# Tuning a nanobody against an HD domain-containing protein

The target is an HD domain-containing protein from Xanthomonadaceae: MSLVLPAASAAVPSADDAALGVLAAALDQRDPGTGAHCDRVGQLAALVGTHCDLDRRALGDLALAARFHDVGKIGIPDDVLLASRALGAEDWDVMRTHVVRGERLFLATAREDAGRVARLIRHHHEAVDGSGYPDGLRGAQIPLECRVLSLVDAFDAMTSQRPYRAPMPVRDAMRRLGDAVGHQLDADVFAVFERLLPRVQALLA

The starting nanobody, numbered sequentially along its chain, is: EVQLVESGGGLVQAGGSLRLSCVASGIDISNHRLAWYRQPPGNERDWVATIVGAGTKYADSVKGRFTVSRDNAKNTLYLQMNSLEPEDTATYYCWDFGELIWGQGTLVTVSS

Here is the predicted structure of the unmutated complex.
């Protein structure tokens, strides 16, 4: 077992912390490799979010959303989650539900921050031009935390080791992110990310 | 190398129809979230339609006139455009949300 909760750490985990540990363990068993991805995304999100002037509460919410943005995958059937086949109409409904399932799972933790974080999980696939899902939010209707998360998630996906291809060079990933600005990604967040690129590369070295 | 290549544009009379194609190479787009955008002369790119699996969503300006679809055997995304009007004149692009890549575009000109 590659994921172990610290049952005997310096302090007994609170009920809130225990719920998160269970969700993290369940997700890792469902989709191995998600832990490393979410750790990198979390580091990038913290750096970028700080420089987008997110306050302490918002950064905390973002950190949890980054950790758990894919938690809804726990509920996605294998034949959709792991499919190499074409997805039909019902598969589209299932595909988009990972954000709603994740929202529901995080709400079920009953944490003080559950509503705020669940909202971020729900909207992390919105696109600034309204072409995203689940609600088709546009521009500033999308929480700034989500606009940060969307960008760093896309960057990690392009630059990390993947089963089907080598990591993309950072130069090429930045070009692709730039091509998405104004359509999928927020322009102001991209400008911050671009300014921070040397620090981003240092974090991922 | 991952590429998207659009084709099928041209000059068409108002009220006419046209079908655009976007052929992908270097990736299997069957499970991809894909879109059509268009760029009118002198303007920014506007979202037209999105497809994931068989699920589709359309901009209000094209609902009922345009249909997005795909052929997985040909690794191709389509846009069927009916009842064309001069305001539909634009360069049309396909977009892959996961790969964050554009095609090179195909010009549609609708004459009045």
């Amino acid at each position: 077992m590659s994921l172990v909760l610290p049952a005997a750490s310096a302090a007994v985990p609170s009920a809130d912390d225990a719920a998160l540990g269970v969700l993290a363990a369940a997700l890792d068993q469902r989709d191995p490799g998600t832990g490393a991805h979410c750790d990198r995304v979390g580091q990038l999100a913290a750096l970028v979010g700080t420089h987008c002037d997110l306050d302490r509460r918002a950064l905390g919410d973002l950190a949890l959303a980054a950790r758990f943005h894919d938690v809804g995958k726990i509920g996605i059937p294998d034949d959709v989650l792991l499919a190499s086949r074409a997805l039909g109409a019902e598969d589209w409904d299932v595909m988009r539900t990972h954000v709603v399932r994740g929202e529901r799972l995080f709400l079920a933790t009953a944490r003080e921050d559950a509503g705020r974080v669940a909202r971020l999980i729900r909207h992390h696939h919105e696109a600034v031009d309204g072409s995203g899902y689940p609600d088709g939010l546009r521009g500033a209707q999308i929480p700034l935390e989500c606009r940060v998360l969307s960008l760093v998630d896309a960057f990690d996906a392009m630059t990390s080791q993947r089963p089907y291809r080598a990591p993309m060079p950072v130069r090429d990933a930045m070009r692709r992110l730039g091509d998405a600005v104004g359509h999928q990604l927020d322009a102001d967040v991209f400008a911050v990310f671009e300014r921070l690129l040397p620090r981003v590369q240092a974090l991922l070295a | 190398e991952v590429q998207l290549v659009e084709s099928g544009g041209g000059l068409v009379q108002a009220g006419g129809s046209l079908r655009l194609s976007c052929v992908a190479s270097g990736i299997d787009i069957s499970n991809h979230r894909l879109a059509w955008y268009r760029q009118p002369p002198g303007n920014e790119r506007d979202w037209v339609a999105t497809i994931v699996g068989a699920g589709t969503k359309y901009a209000d300006s094209v609902k009922g006139r345009f249909t997005v679809s795909r052929d997985n055997a040909k690794n191709t995304l389509y846009l069927q455009m009916n009842s064309l009007e001069p305001e539909d004149t634009a360069t049309y692009y396909c977009w892959d949300f996961g790969e964050l890549i554009w095609g090179q575009g195909t010009l549609v000109t609708v004459s009045s």

All structures and binding effects here are computed, not measured.

## Round 1: Glu99 to Tyr

When the binder's Glu99 becomes Tyr, predicted affinity falls sharply. This CDR3 glutamate forms salt bridges with the target's Arg165 and Arg176. Neutral tyrosine cannot replace that charge pairing, a likely reason the variant has no reliable pose.

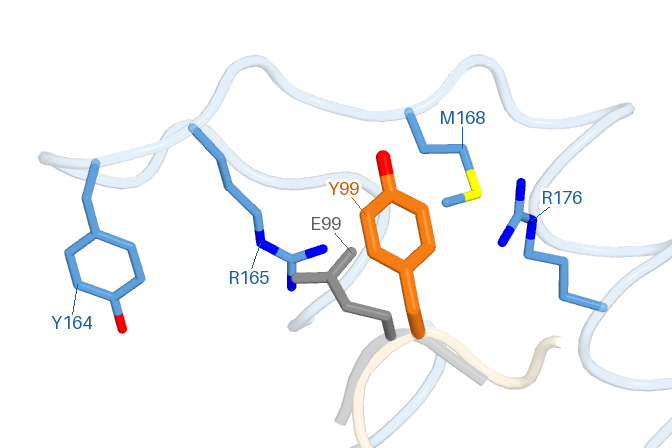
Glu99 to Tyr near Arg165 and Arg176, with the old side chain gray, the new one orange and target residues blue. Each close-up shows one of several predicted models, with close polar atoms joined by dashes; some don't hold up in repeat predictions, and the text doesn't count them.

## Round 2: Leu100 to Phe

With Phe replacing Leu100 in CDR3, the binder is expected to bind about equally well. Leucine rests against the target's helical residues Met158, Arg176, Leu177 and Ala180. The ring also reaches Ala154, Gln184 and Leu185, so this largely hydrophobic pocket appears to have room to spare, though the added contact brings no clear benefit.

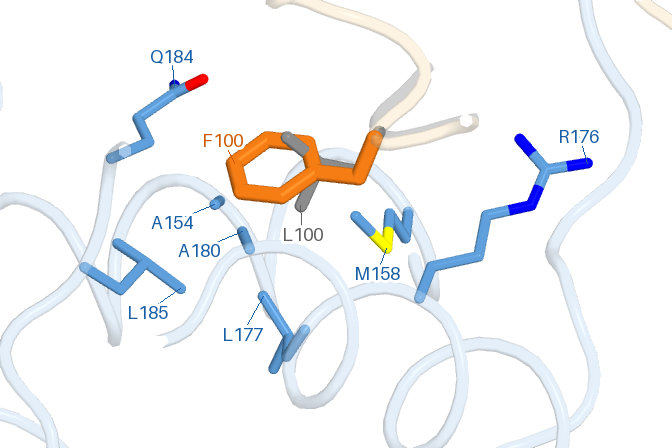
Leu100 to Phe among target residues including Ala154, Met158, Leu177 and Leu185.

## Round 3: Glu99 to His

According to the prediction, the Glu99 to His variant binds far worse than the incumbent. Its position on the target is uncertain. Like tyrosine, histidine offers no negative charge to the target's Arg165 and Arg176, which suggests that the salt bridges matter.

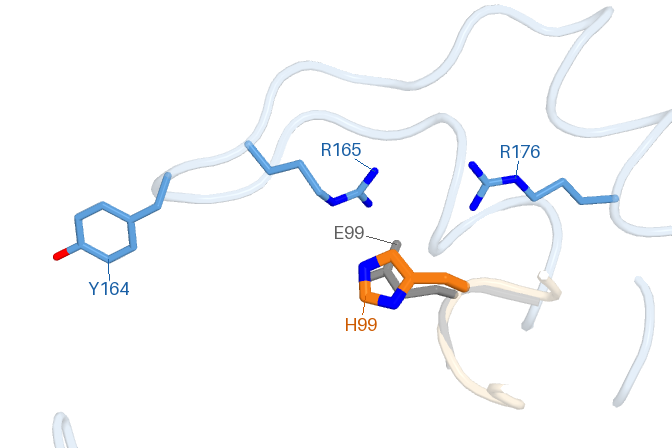
Glu99 to His beside the target's Tyr164, Arg165 and Arg176.

## Round 4: Val52 to Ile

With Val52 changed to Ile in CDR2, the model finds an essentially equivalent binder. Valine touches the target's Trp92, whereas isoleucine lies against Arg96 and hydrogen bonds to it through its own backbone. The exchange seems an even one, and valine stays.

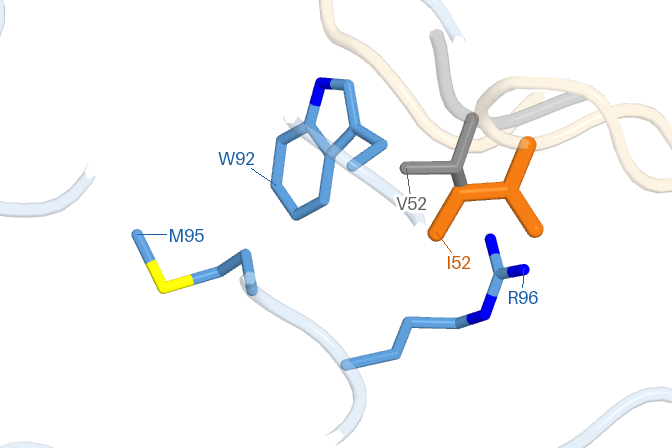
Val52 to Ile near the target's Trp92, Met95 and Arg96.

## Round 5: Leu100 to Lys

Set against the incumbent, the Leu100 to Lys variant is a much weaker binder in the model. No dependable pose emerges. Lysine would bring a positive charge into the greasy pocket around the target's Met158 and Leu177, next to the already positive Arg176, which is probably costly.

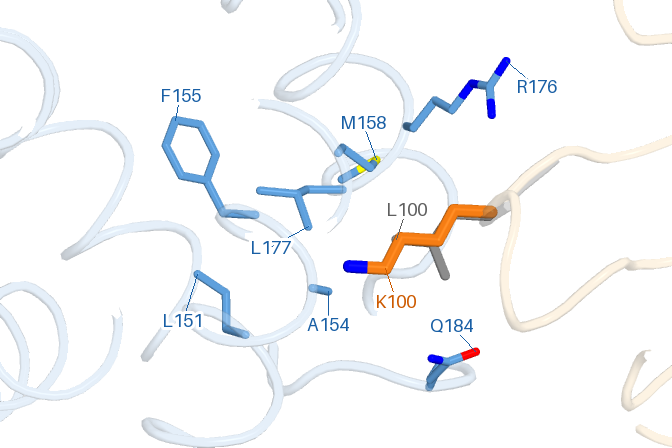
Leu100 to Lys, laid onto the earlier design's pose, near the target's Met158, Arg176 and Leu177.

## Round 6: Arg33 to Gln

With Arg33 changed to Gln in CDR1, the binder is predicted to hold the target more firmly. Both residues hydrogen bond to the backbone of the target's Ser131, but glutamine gives up arginine's packing on Tyr133. The contacts do not explain the gain, though a smaller, neutral donor may be easier to bury against this loop. Gln33 joins the incumbent.

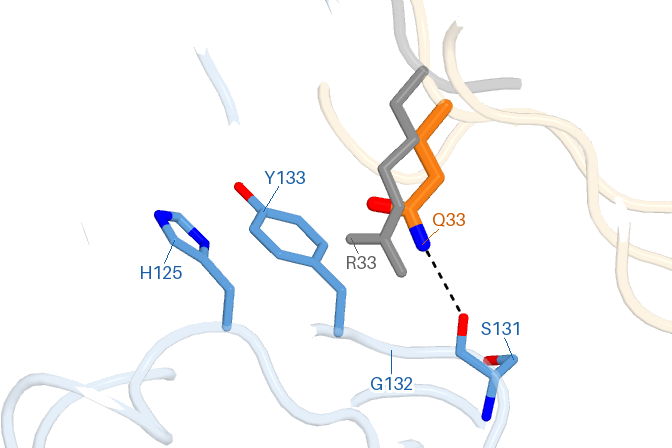
Arg33 to Gln beside the target's Ser131, Gly132 and Tyr133.

## Round 7: Ser30 to Asn

When Ser30 in CDR1 becomes Asn, computed affinity is roughly preserved. Serine only grazes the target's Ala86 and Leu87. Asparagine settles against Ala86, while the binder's Trp95 loses contact with the target's Asp179. Neither seems to matter much, and serine stays.

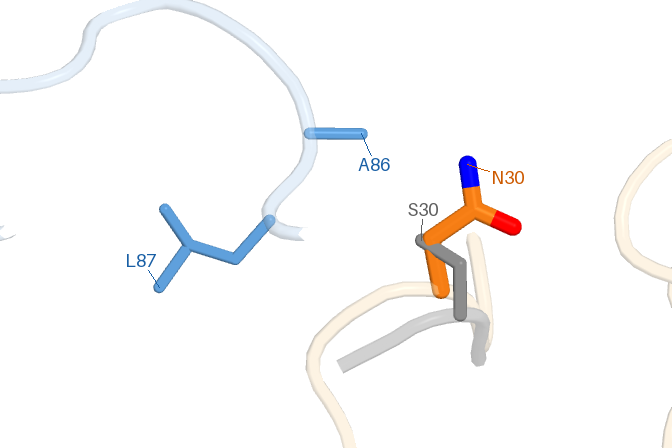
Ser30 to Asn near the target's Ala86 and Leu87.

## Round 8: Phe97 to Asp

If Phe97 in CDR3 is replaced by Asp, the binder is expected to bind far worse. The ring lies against the target's Ser131 and Gln184, and the residue's backbone hydrogen bonds to Gln184. A short, charged side chain probably cannot fill that space, and the model cannot place the variant with confidence.

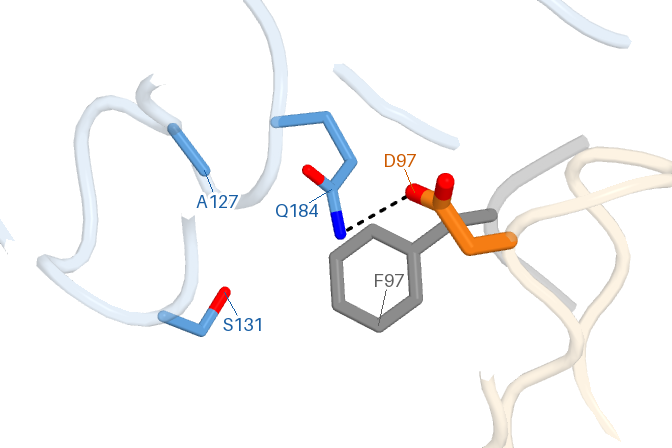
Phe97 to Asp near the target's Ala127, Ser131 and Gln184.

## Round 9: Leu100 to Met

According to the prediction, the Leu100 to Met variant binds far better than the incumbent. Methionine keeps leucine's contacts and extends to the target's Ala154, Gln184 and Leu185. Elsewhere, the binder's Gln33 now packs on Tyr133 and its Thr50 hydrogen bonds to the Ser131 backbone, while its Trp95 loses contact with Asp179.

Phenylalanine reaches the same pocket residues without a gain, so reach alone is not the explanation. Methionine's flexible, unbranched chain may fit more comfortably than a rigid ring. Met100 is carried forward.

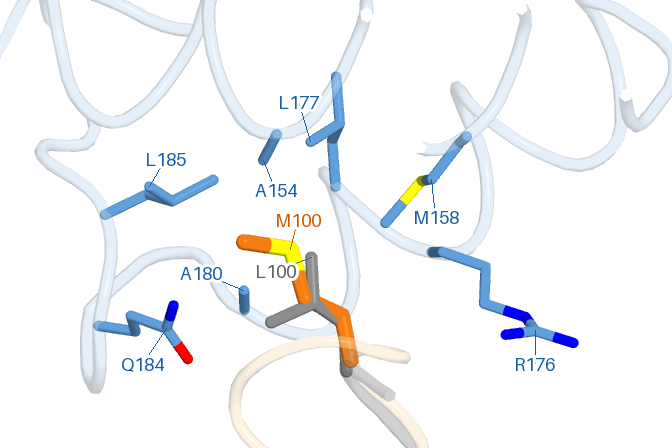
Leu100 to Met among target residues including Ala154, Met158, Leu177 and Leu185.

## Round 10: Gly55 to Arg, Lys57 to Asp, Phe97 to Tyr

With Gly55 to Arg, Lys57 to Asp and Phe97 to Tyr installed, the model finds an inferior binder. In CDR2, Arg55 creates a contact with the target's Arg96, putting like charges together, and Asp57 loses lysine's hydrogen bonds to the backbone of Gly130 and Gly132. Tyr97 keeps phenylalanine's contacts and adds a hydrogen bond to Ser131, but the binder's Thr50 loses its own. The CDR2 substitutions are plausible culprits, though neither is tested alone.

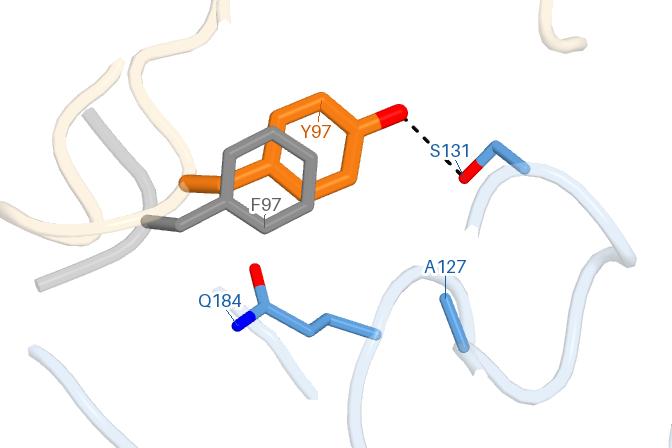
Phe97 to Tyr beside the target's Ala127, Ser131 and Gln184.

## Round 11: Thr56 to Ser, Trp95 to Ser, Phe97 to Trp

Set against the incumbent, the variant with Thr56 to Ser, Trp95 to Ser and Phe97 to Trp is predicted to be far weaker. Position 56 makes no steady contact either way. Ser95 abandons tryptophan's packing on the target's Ala180 and its hydrogen bond to Gln184, while the bulkier Trp97 trades Ser131 for Ala127 and Gly132.

The pose shifts, and the binder's Gln33, Trp47 and Thr50 lose contacts with the Ser131 loop. Removing one ring and enlarging another may unseat the binder, but the effects cannot be separated.

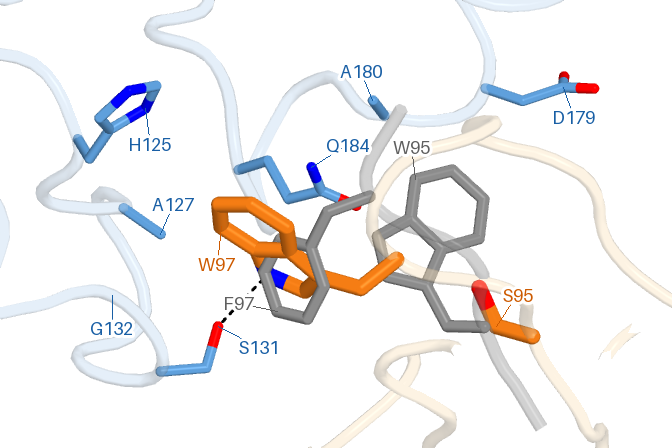
Phe97 to Trp and Trp95 to Ser near the target's Ala127, Ser131, Ala180 and Gln184.

## Round 12: Ile51 to Leu, Gly53 to Ser, Phe97 to Tyr

With Ile51 to Leu, Gly53 to Ser and Phe97 to Tyr, the modelled binder holds the target less firmly. Position 51 stays out of contact, while Ser53 newly touches the target's Ala89 and hydrogen bonds to Asp93. The pose shifts, bringing the binder's Asn31 against Leu87 and Trp92.

Again Tyr97 gains a hydrogen bond to the target's Ser131 while the binder's Thr50 loses one. The hydroxyl may disturb that arrangement, although Tyr97 is never tested alone.

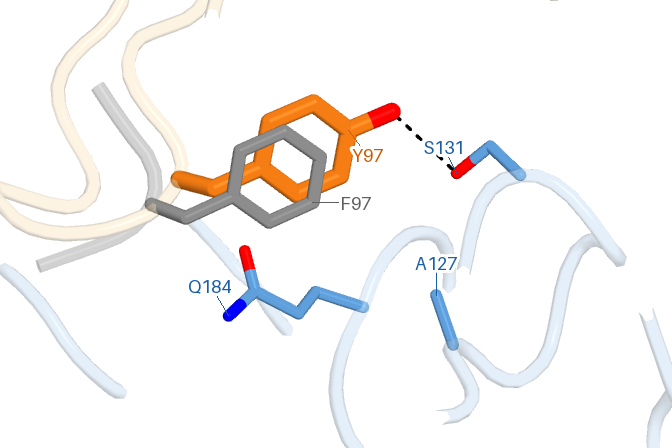
Phe97 to Tyr with the target's Ala127, Ser131 and Gln184.

## Round 13: Val52 to Tyr

When Val52 becomes Tyr, predicted affinity drops steeply. In the current incumbent, valine packs on the target's Tyr133, whereas tyrosine only brushes Trp92 and Tyr133. The larger ring seems unable to settle in this version of CDR2.

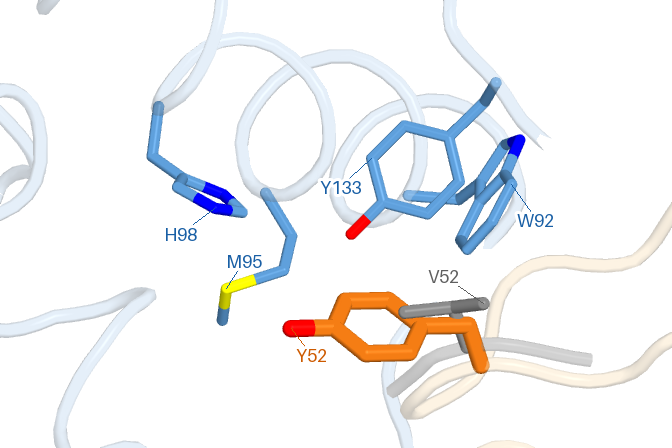
Val52 to Tyr near the target's Trp92, Met95, His98 and Tyr133.

## Round 14: Asn31 to Leu

If Asn31 in CDR1 becomes Leu, the binder is expected to bind far worse. Asparagine has no steady contact in the incumbent, and leucine gains one with the target's Leu87. That hydrophobic pairing looks reasonable, so the contacts leave the loss unexplained.

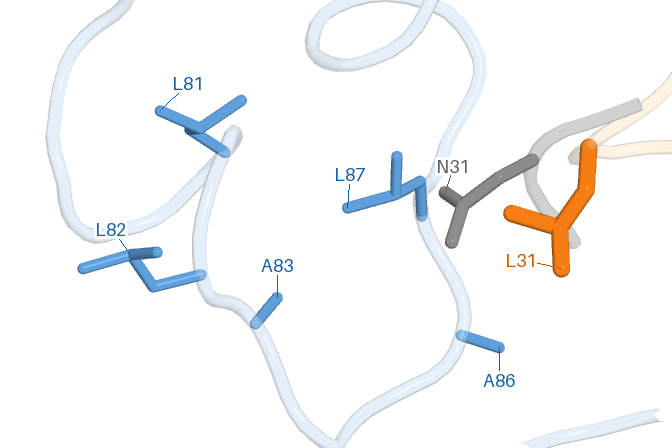
Asn31 to Leu near the target's Leu81, Leu82, Ala86 and Leu87.

## Round 15: Asn31 to Asp

According to the prediction, the Asn31 to Asp variant binds better than the incumbent. Neither residue makes steady contact with the target. The pose shifts, and the binder's Lys57 loses its hydrogen bond to the target's Gly130. Any benefit is probably indirect, perhaps through loop shape or overall charge. Asp31 is kept.

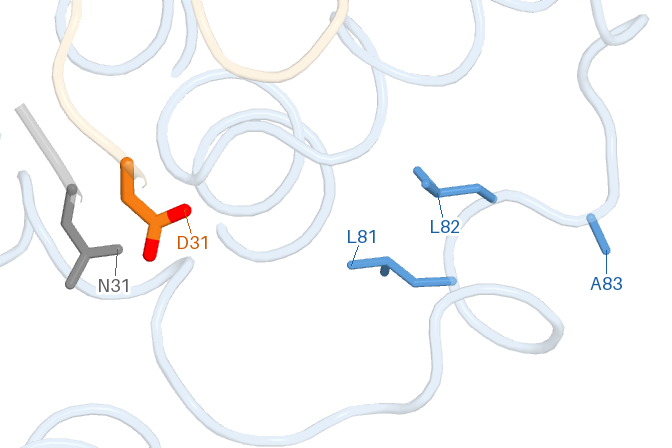
Asn31 to Asp near the target's Leu81, Leu82 and Ala83.

## Round 16: Val52 to Tyr, Ala54 to Gly, Gly98 to Glu

With Val52 to Tyr, Ala54 to Gly and Gly98 to Glu installed, the model finds a superior binder. Tyr52 keeps valine's contact with the target's Tyr133 and adds Thr97. Gly54 mostly gives up alanine's contact with Asp93, and Glu98, like the glycine before it, only skims Met158.

Tyr52 alone fares badly in round 13, so its surroundings appear to matter. Gly54 may give CDR2 the freedom to seat the ring, but Glu98 and the earlier Asp31 could also contribute. All three substitutions are carried forward.

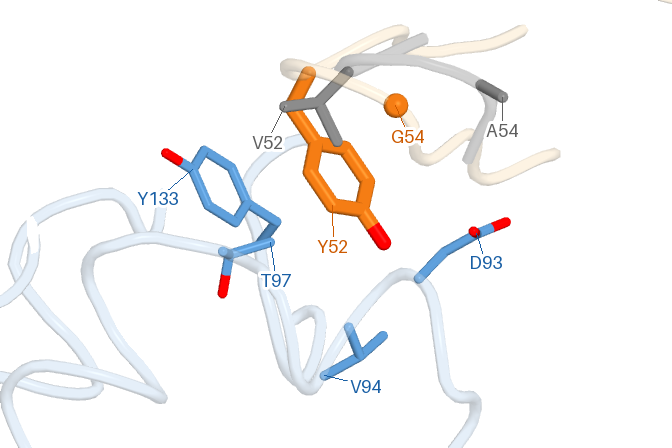
Val52 to Tyr and Ala54 to Gly near the target's Asp93, Thr97 and Tyr133.

## Round 17: Tyr52 to Asn, Glu98 to Asp, Glu99 to Tyr

Set against the incumbent, the variant with Tyr52 to Asn, Glu98 to Asp and Glu99 to Tyr is a weaker binder in the model. Asn52 retains the target's Tyr133 but loses Thr97, and Asp98 just grazes Met158 and Arg165. Tyr99 lies against Arg165, Met168 and Arg176 and keeps the backbone hydrogen bond, but the salt bridges are gone. Their loss fits the earlier results at position 99, though the other substitutions may share responsibility.

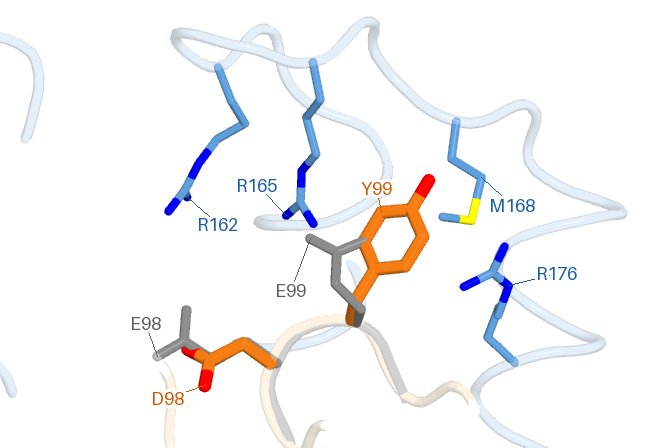
Glu99 to Tyr and Glu98 to Asp near the target's Arg162, Arg165, Met168 and Arg176.

## What the target wants

The best design comes from round 16 and carries Asp31, Gln33, Tyr52, Gly54, Glu98 and Met100. It is predicted to bind far better than the starting nanobody, with a confidently modelled interface.

Its sequence is: EVQLVESGGGLVQAGGSLRLSCVASGIDISDHQLAWYRQPPGNERDWVATIYGGGTKYADSVKGRFTVSRDNAKNTLYLQMNSLEPEDTATYYCWDFEEMIWGQGTLVTVSS

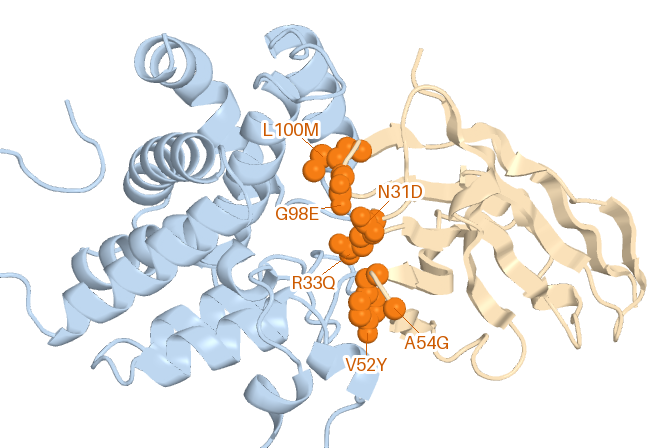
The final complex, with the target pale blue, the binder pale orange and side chains that differ from the start as orange spheres.

The predictions favor a binder anchored by CDR3. Position 99 calls for glutamate's negative charge to meet the target's Arg165 and Arg176. Position 100 needs a hydrophobic side chain for the pocket around Met158 and Leu177, with methionine the best of those tried. The binder's Trp95 and Phe97 supply rings against the target's Gln184, and its Ile101 and Trp102 rest on Arg176 and His183.

The target's loop from Asp129 to Tyr133 is the other main foothold, met by hydrogen bonds from the binder's Tyr37 and Thr50 and packing from its Gln33, Trp47 and Tyr52. Glutamine is preferred to arginine at 33 and aspartate does best at 31, while Tyr52 is favored only in the company of Asp31, Gly54 and Glu98.

The predictions argue against removing the charge at 99, or placing lysine at 100, aspartate at 97 or leucine at 31. With less certainty, they also discourage shrinking Trp95, enlarging Phe97 or putting a positive charge beside the target's Arg96.